# Interface mutations in an antibody Fv designed against a cyclophilin-like protein

The target is a cyclophilin-like domain-containing protein from Sutterellaceae, possibly represented here by a single domain. The site spans strands, neighbouring loops and a short helical segment, and presents both aromatic and charged side chains. Nothing is measured experimentally: all structures and effects come from computational prediction.

Target sequence: MTVGEKSYAVELLENDAARDLMRRLPLEVTFENFGAVERIAYLKKALNLGSAPRETTPAAGDLTYYIPWGNLAVFTGPFRHSPDLVPLGKLSEEALEAVRKSGNTPVHFAVKP

Starting Fv: VH: EVQLQQSGAELVKPGASVKLSCTASGFSVSRFLMHWVKQRPEQGLEWIGRINLITDLLKYDPKFQGKATITADTSSNSAYLQLSSLTSEDTAVYYCSRESYRTSQDYWGQGTLVTVSA VL: DIQMTQSPSSLSASLGGKVTITCKASQDISYKLAWYQHKPGKGPRLLIHYASDLQPGIPSRFSGSGSGRDYSFSISNLEPEDIATYYCLQTLKGETFGGGTKLEIK

Backbone model:
Amino acid sequence: MTVGEKSYAVELLENDAARDLMRRLPLEVTFENFGAVERIAYLKKALNLGSAPRETTPAAGDLTYYIPWGNLAVFTGPFRHSPDLVPLGKLSEEALEAVRKSGNTPVHFAVKP
Amino acid sequence: EVQLQQSGAELVKPGASVKLSCTASGFSVSRFLMHWVKQRPEQGLEWIGRINLITDLLKYDPKFQGKATITADTSSNSAYLQLSSLTSEDTAVYYCSRESYRTSQDYWGQGTLVTVSA
Amino acid sequence: DIQMTQSPSSLSASLGGKVTITCKASQDISYKLAWYQHKPGKGPRLLIHYASDLQPGIPSRFSGSGSGRDYSFSISNLEPEDIATYYCLQTLKGETFGGGTKLEIK
Repeated sequence: MTVGEKSYAVELLENDAARDLMRRLPLEVTFENFGAVERIAYLKKALNLGSAPRETTPAAGDLTYYIPWGNLAVFTGPFRHSPDLVPLGKLSEEALEAVRKSGNTPVHFAVKP
Repeated sequence: EVQLQQSGAELVKPGASVKLSCTASGFSVSRFLMHWVKQRPEQGLEWIGRINLITDLLKYDPKFQGKATITADTSSNSAYLQLSSLTSEDTAVYYCSRESYRTSQDYWGQGTLVTVSA
Repeated sequence: DIQMTQSPSSLSASLGGKVTITCKASQDISYKLAWYQHKPGKGPRLLIHYASDLQPGIPSRFSGSGSGRDYSFSISNLEPEDIATYYCLQTLKGETFGGGTKLEIK
């Protein structure tokens, strides 16, 4: 994950939805605020979920996919259990802080060389 | 100001098709989920389906598969409902609505009456 | 498909009183439930989403609760403007309205 000229690690889970996201890299998205604890970015095409879990209880640093709207959601704090939220991975503390501060700056996701 | 303006009443014959429109102001239809809902006379509300232009998500209630076609047009900022092979069971008021993120349908049009009569 | 059973189908109550309407889902919907007010000649009005979250601008005399398959909606301190038909809506898998409850004030 790259914001401006700085790069940060994001660790993806081993599930079908996370693998489908990986296959789409490199990917550029712009996050926007929703509520107090979500940074959201829309995908152009819905993820292929396969056998991935469709629910989770998010915590700070979680990277997720919200099924009804087809967006990535990065949680900056805890959130209630969601029966339509797919866990994808986890941001490092530095990556999370970068997303908190990125505003509307484009965020670039790529496979780490 | 968020507003949904629906097209006017329709009087149509059995077997025909009709296309209803719902024009948004105050927001872009490409940024929200747009829904259609049916209410027959003296009956409750029935969800028809929804469309999301961003993520290629289109979903119908099974009862309306083959009857209803939902489309949207970013250039006119409008959603559309086409009803085919009309029968008397299709006589109803049809509502469009907007769904906000993590909420439910929070803004609604005024409704369009479709009357199917021989 | 998820079915919604709403009870009662009609109610009559006094001004200043309290009413309660229930919805039961055919399966666990994990709080994915909304409540709507519908008056003739107007589009429905969203009152509550996520079982208990009150929409901005909706008076606190409206409330919702429940979990799993069983959900309730209440109006306290009834006012004449509350004359309407009320619907629940499940939003977990597609969407399904309850059958509605007509509220009259005597």

Numbering is sequential along each chain. Binder residues are labelled VH or VL, and unlabelled residues belong to the target. Each mutant is made from and compared with the template, the best design so far.

## Mutant 1

As for I to L at VH position 54 together with S to G at VL position 30, the binder is predicted to end up binding better. VH L54 keeps the isoleucine's contact with Y42 and also reaches W69, perhaps because its branch lies farther from the backbone. VL G30 only grazes P83, against which the serine rested, while nearby VL K32 gains a hydrogen bond to Y66 and closer packing with D84. The contributions cannot be separated, and both mutations enter the template.

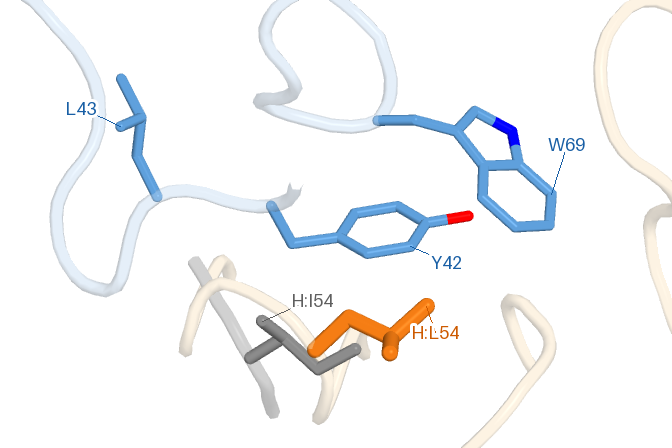
I to L at VH position 54 beside Y42, L43 and W69, with the old side chain gray, the new one orange and target residues blue. Throughout, dashed lines are the polar contacts of just the one model drawn; a bond that most other predictions lack is treated as absent in the text.

## Mutant 2

Following D to E at VL position 53, the modelled complex shows improved binding. Both acids form a salt bridge with R80, so the contacts alone do not explain the gain. The longer glutamate may meet the arginine with less strain. VL E53 is carried forward.

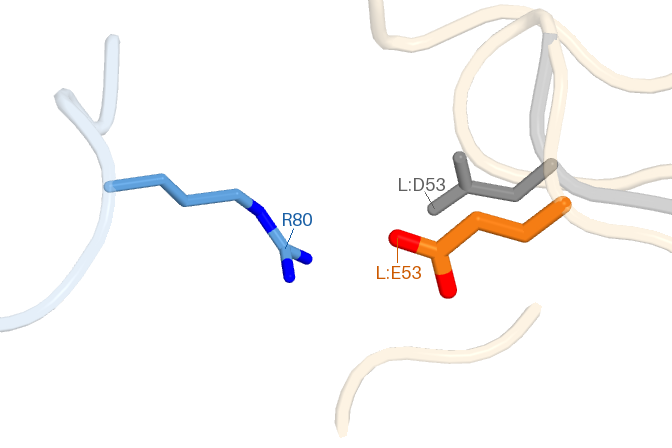
D to E at VL position 53, shown with R80.

## Mutant 3

Given G to A at VL position 30, the model expects diminished binding. The added methyl restores packing against P83, and VH F32 gains contact with W69, but VL K32 loses its hydrogen bond to Y66 and its packing with D84. Glycine may leave the loop freer to position that lysine. The template keeps VL G30.

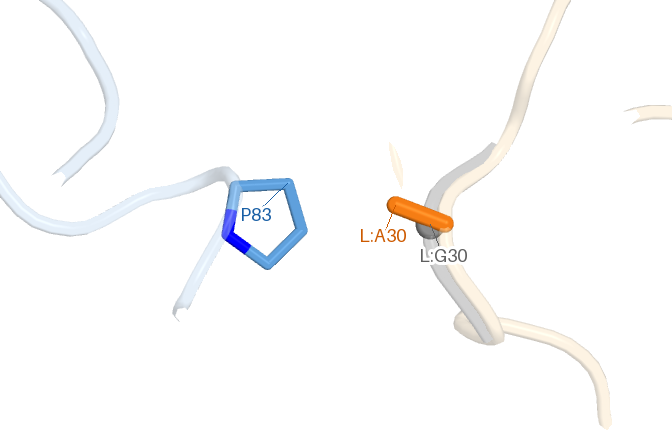
G to A at VL position 30, next to P83.

## Mutant 4

E to G at VL position 53 results in a predicted loss of binding strength. The salt bridge to R80 disappears, and glycine makes no lasting contact. On the other chain, VH T55 loses hydrogen bonds to the backbone of L43, W69 and G70, so the effect may extend beyond the missing charge. The mutation is discarded.

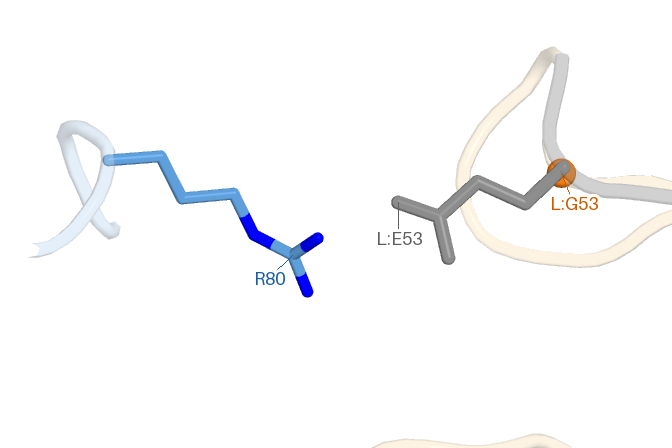
E to G at VL position 53, shown with R80.

## Mutant 5

Within VH, L to G at position 57 combined with E to D at position 99 decreases predicted affinity. The leucine lay against A46, and glycine offers no replacement for that nonpolar contact. The shorter VH D99 still touches W69 but lacks the glutamate's hydrogen bond to it. VH T55 again loses its hydrogen bonds to the target backbone. Either mutation could be responsible, and the template is unchanged.

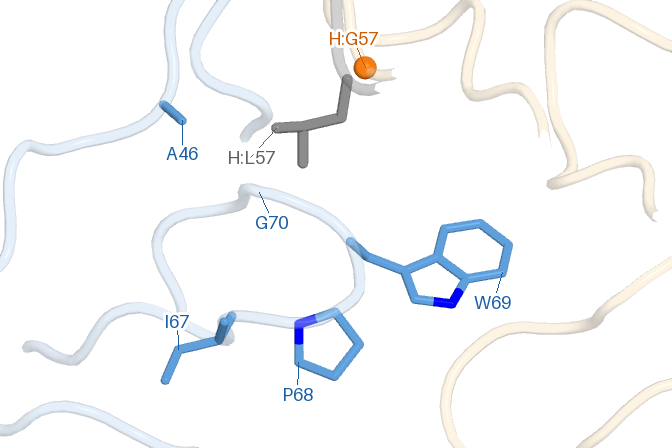
L to G at VH position 57, near A46 and the stretch from I67 to G70.

## Mutant 6

If N to K at VH position 52 is introduced with E to D at VH position 99, the computed verdict is improved binding. The asparagine's hydrogen bond to the W69 backbone gives way to lysine packing against Y42 and W69, whose rings suit a long, positively charged side chain. VH D99 again touches W69 without a hydrogen bond.

The loop around VH K52 also shifts its contacts. VH L54 leaves Y42 and W69, VH T55 trades its hydrogen bond to L43 for contact with K44, and VH D56 bonds backbone to backbone with K44. VH F32 gains contact with W69. Neither mutation is isolated here, and both join the template.

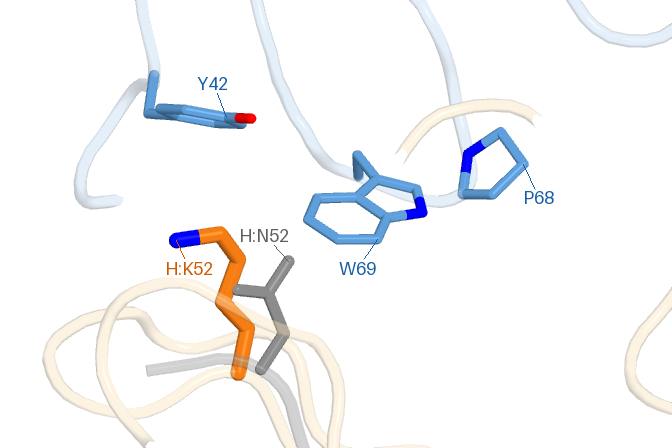
N to K at VH position 52, beside Y42, P68 and W69.

## Mutant 7

As for K to L at VH position 52, the binder is expected to bind worse. Leucine retains W69 but not Y42, which VH L54 and VH T55 now contact instead. VH T55 regains a hydrogen bond to the W69 backbone, but the loop loses its hold on K44 and K45. Lysine's reach or charge therefore appears to matter, and VH K52 stays.

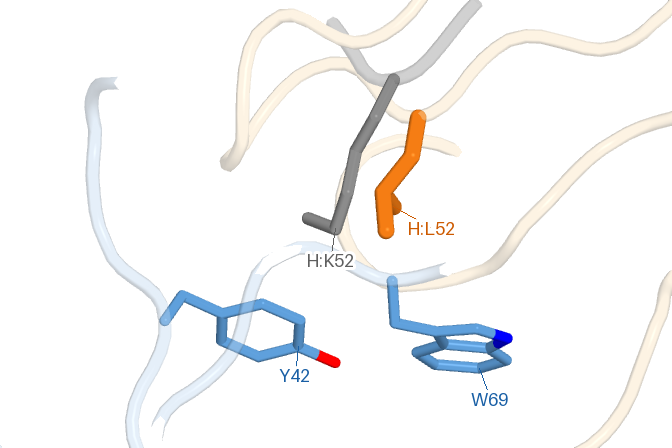
K to L at VH position 52, with Y42 and W69.

## Mutant 8

Following Y to F at VH position 101, the complex shows impaired binding in the model. The ring still sits among F34, I40, Y66, W69 and N71, but removing the hydroxyl eliminates hydrogen bonds to E38 and N71. This pocket seems to favor an aromatic ring with a polar tip. The template retains tyrosine.

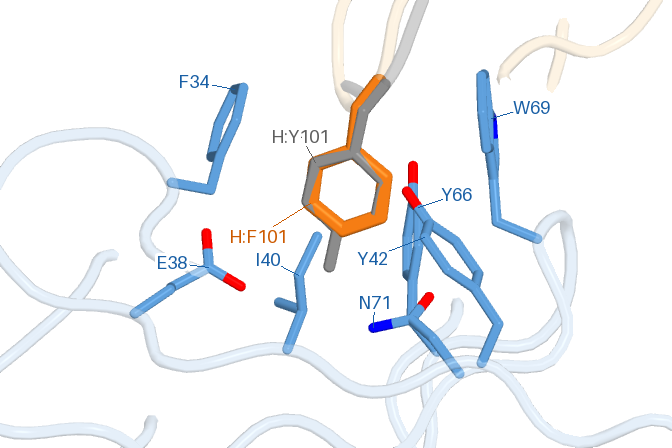
Y to F at VH position 101, among F34, E38, I40, Y66, W69 and N71.

## Mutant 9

Given Y to K at position 31 and E to T at position 53, both in VL, the model expects essentially unaltered binding. Neither residue at VL position 31 engages the target persistently, and VL T53 gives up the R80 salt bridge without a substitute. That bridge thus looks dispensable in this setting, although compensation by the lysine cannot be excluded. The template stands.

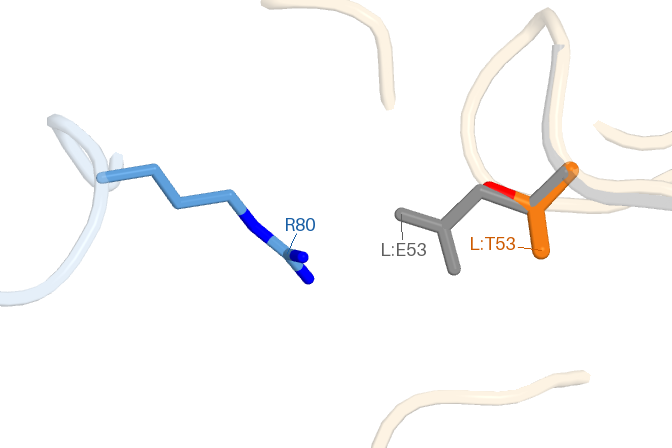
E to T at VL position 53, shown with R80.

## Mutant 10

R to L at VH position 31 with G to R at VL position 30 brings a large predicted loss in binding. VH L31 cannot maintain the arginine's salt bridge with E32 and only brushes W69. VL R30 gains a salt bridge with E55 and lies against P83. However, VL K32 loses packing with D84, VL L92 leaves P83, and VL E53 separates from R80. The bulky arginine may disturb this edge, though its effect is not isolated. Neither mutation is kept.

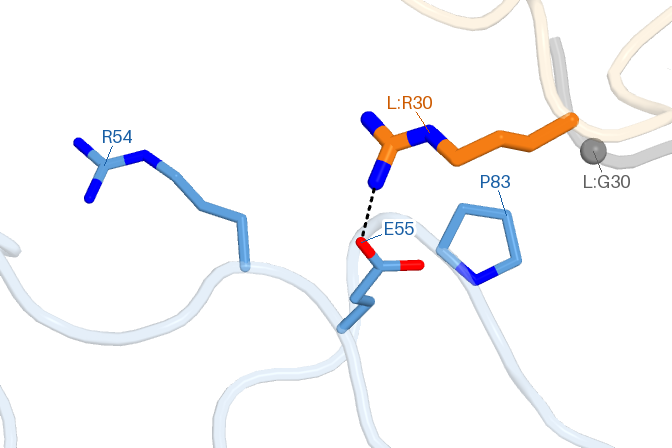
G to R at VL position 30, near R54, E55 and P83.

## Mutant 11

Within the binder, Y to F at VH position 101 plus Y to I at VL position 50 sharply decreases predicted affinity. The model cannot place the Fv reliably, so new contacts are unknown. In the template, VL Y50 rests against R80 and hydrogen-bonds to it, whereas isoleucine has neither ring nor hydroxyl. Since VH F101 alone is milder, the VL mutation probably adds to the damage. Both are discarded.

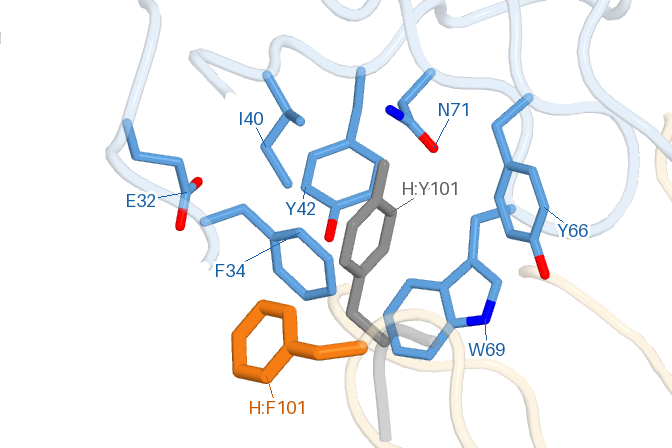
Y to F at VH position 101, with nearby residues including F34, I40, Y66, W69 and N71.

## Mutant 12

If L to F at position 54 and D to Q at position 99 are introduced in VH, the predicted verdict is severe impairment. VH F54, like the leucine, merely skims K44, while the neutral VH Q99 largely loses contact with W69. Hydrogen bonds from VL K32 to Y66 and VL Y50 to R80 vanish, which seems to outweigh relief of a like-charge approach between VH R102 and R80. Responsibility cannot be assigned, and the template is retained.

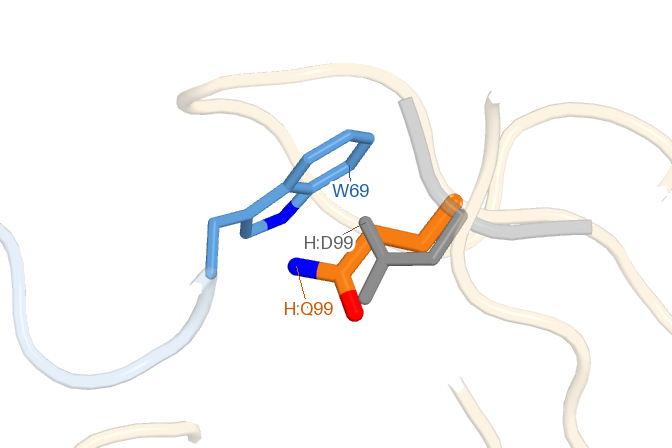
D to Q at VH position 99, beside W69.

## Mutant 13

As for Y to E at VH position 101 with Y to F at VL position 50, the binder is predicted to bind far worse. No dependable bound arrangement emerges. Glutamate would put a negative charge in a largely hydrophobic pocket near E38, and VL F50 lacks the hydroxyl available to R80. Either could contribute, and neither is adopted.

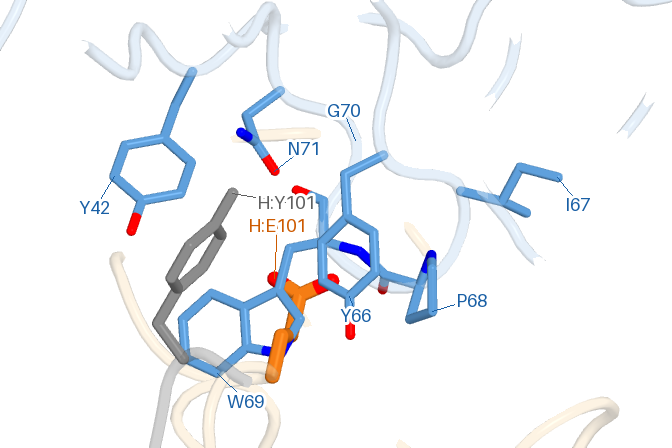
Y to E at VH position 101, overlaid on the template's pose, with Y42 and the stretch from Y66 to N71.

## Mutant 14

Following L to V at VH position 33, the modelled complex shows greatly impaired binding. Valine still touches W69, but VH T55 moves from K44 toward L43 and A46, and VH D56 loses K44 and K45. The shorter side chain may seat W69 differently, although the contacts only partly explain so large an effect. VH L33 remains.

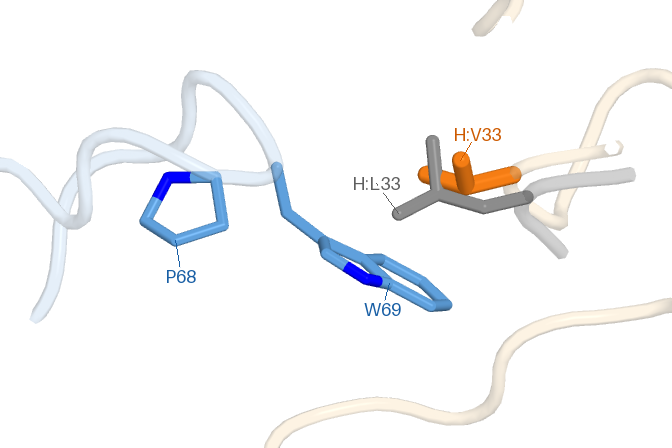
L to V at VH position 33, beside P68 and W69.

## Mutant 15

Given K to H at VL position 32, the model expects much diminished binding. Lysine forms a salt bridge with D84, hydrogen-bonds to Y66 and lies along P83 and D84. Histidine keeps only the P83 contact, probably because it is shorter and mostly uncharged. The template keeps VL K32.

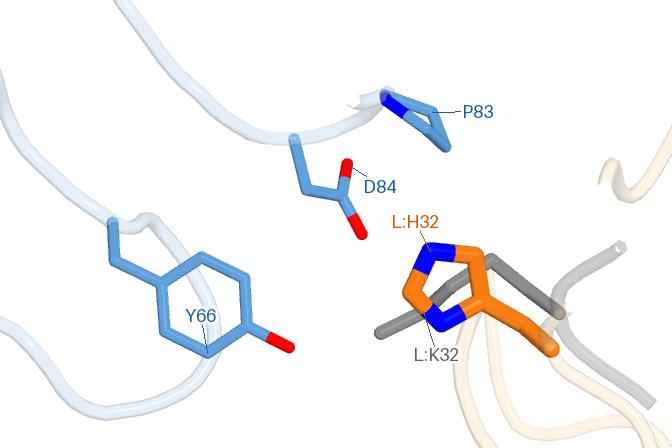
K to H at VL position 32, with Y66, P83 and D84.

## Mutant 16

L to R at position 33 with L to I at position 57, both in VH, produces a steep predicted loss of affinity. Both leucines contact W69 in the template, and the mutant's placement is too uncertain to assign contacts. A large charged arginine may fit poorly there, and isoleucine's different branching could also interfere. Neither is retained.

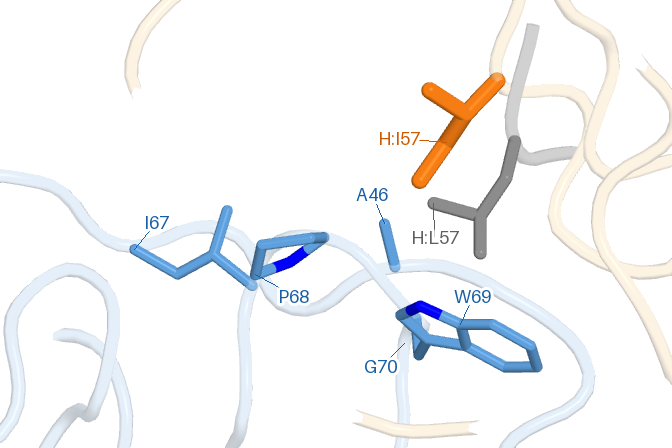
L to I at VH position 57, near A46 and the stretch from I67 to G70.

## What the target favors

The best design is mutant 6, which has a confidently modelled interface and is predicted to bind far better than the starting Fv. It carries VH K52, L54 and D99, and VL G30 and E53.

Final Fv: VH: EVQLQQSGAELVKPGASVKLSCTASGFSVSRFLMHWVKQRPEQGLEWIGRIKLLTDLLKYDPKFQGKATITADTSSNSAYLQLSSLTSEDTAVYYCSRDSYRTSQDYWGQGTLVTVSA VL: DIQMTQSPSSLSASLGGKVTITCKASQDIGYKLAWYQHKPGKGPRLLIHYASELQPGIPSRFSGSGSGRDYSFSISNLEPEDIATYYCLQTLKGETFGGGTKLEIK

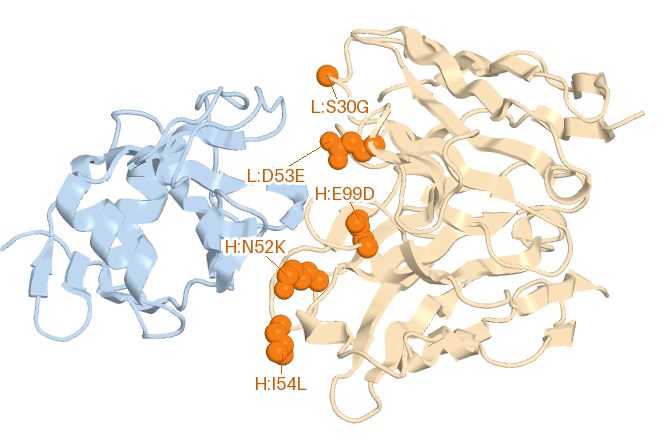
The whole final complex, with the target pale blue, the binder pale orange and side chains that differ from the start as orange spheres.

The predictions favor enclosing W69 with VH F32, L33, K52, L57 and D99, with the clearest evidence for leucine at VH position 33 and lysine at VH position 52. They also favor tyrosine at VH position 101, supplying a ring for the pocket and a hydroxyl for E38 and N71.

Around this core, VL K32 provides the long positive side chain that D84 appears to need, and glycine is preferred nearby at VL position 30. VH R31 pairs with E32, VH R102 with E38, and VL Y50 with R80, though none is tested alone. At VL position 53, glutamate beats aspartate and glycine, but its salt bridge may be optional.

The predictions argue against shortening VH L33 or VL K32, removing the VH Y101 hydroxyl, enlarging VL G30, or loosening the VH loop's hold on K44 and K45.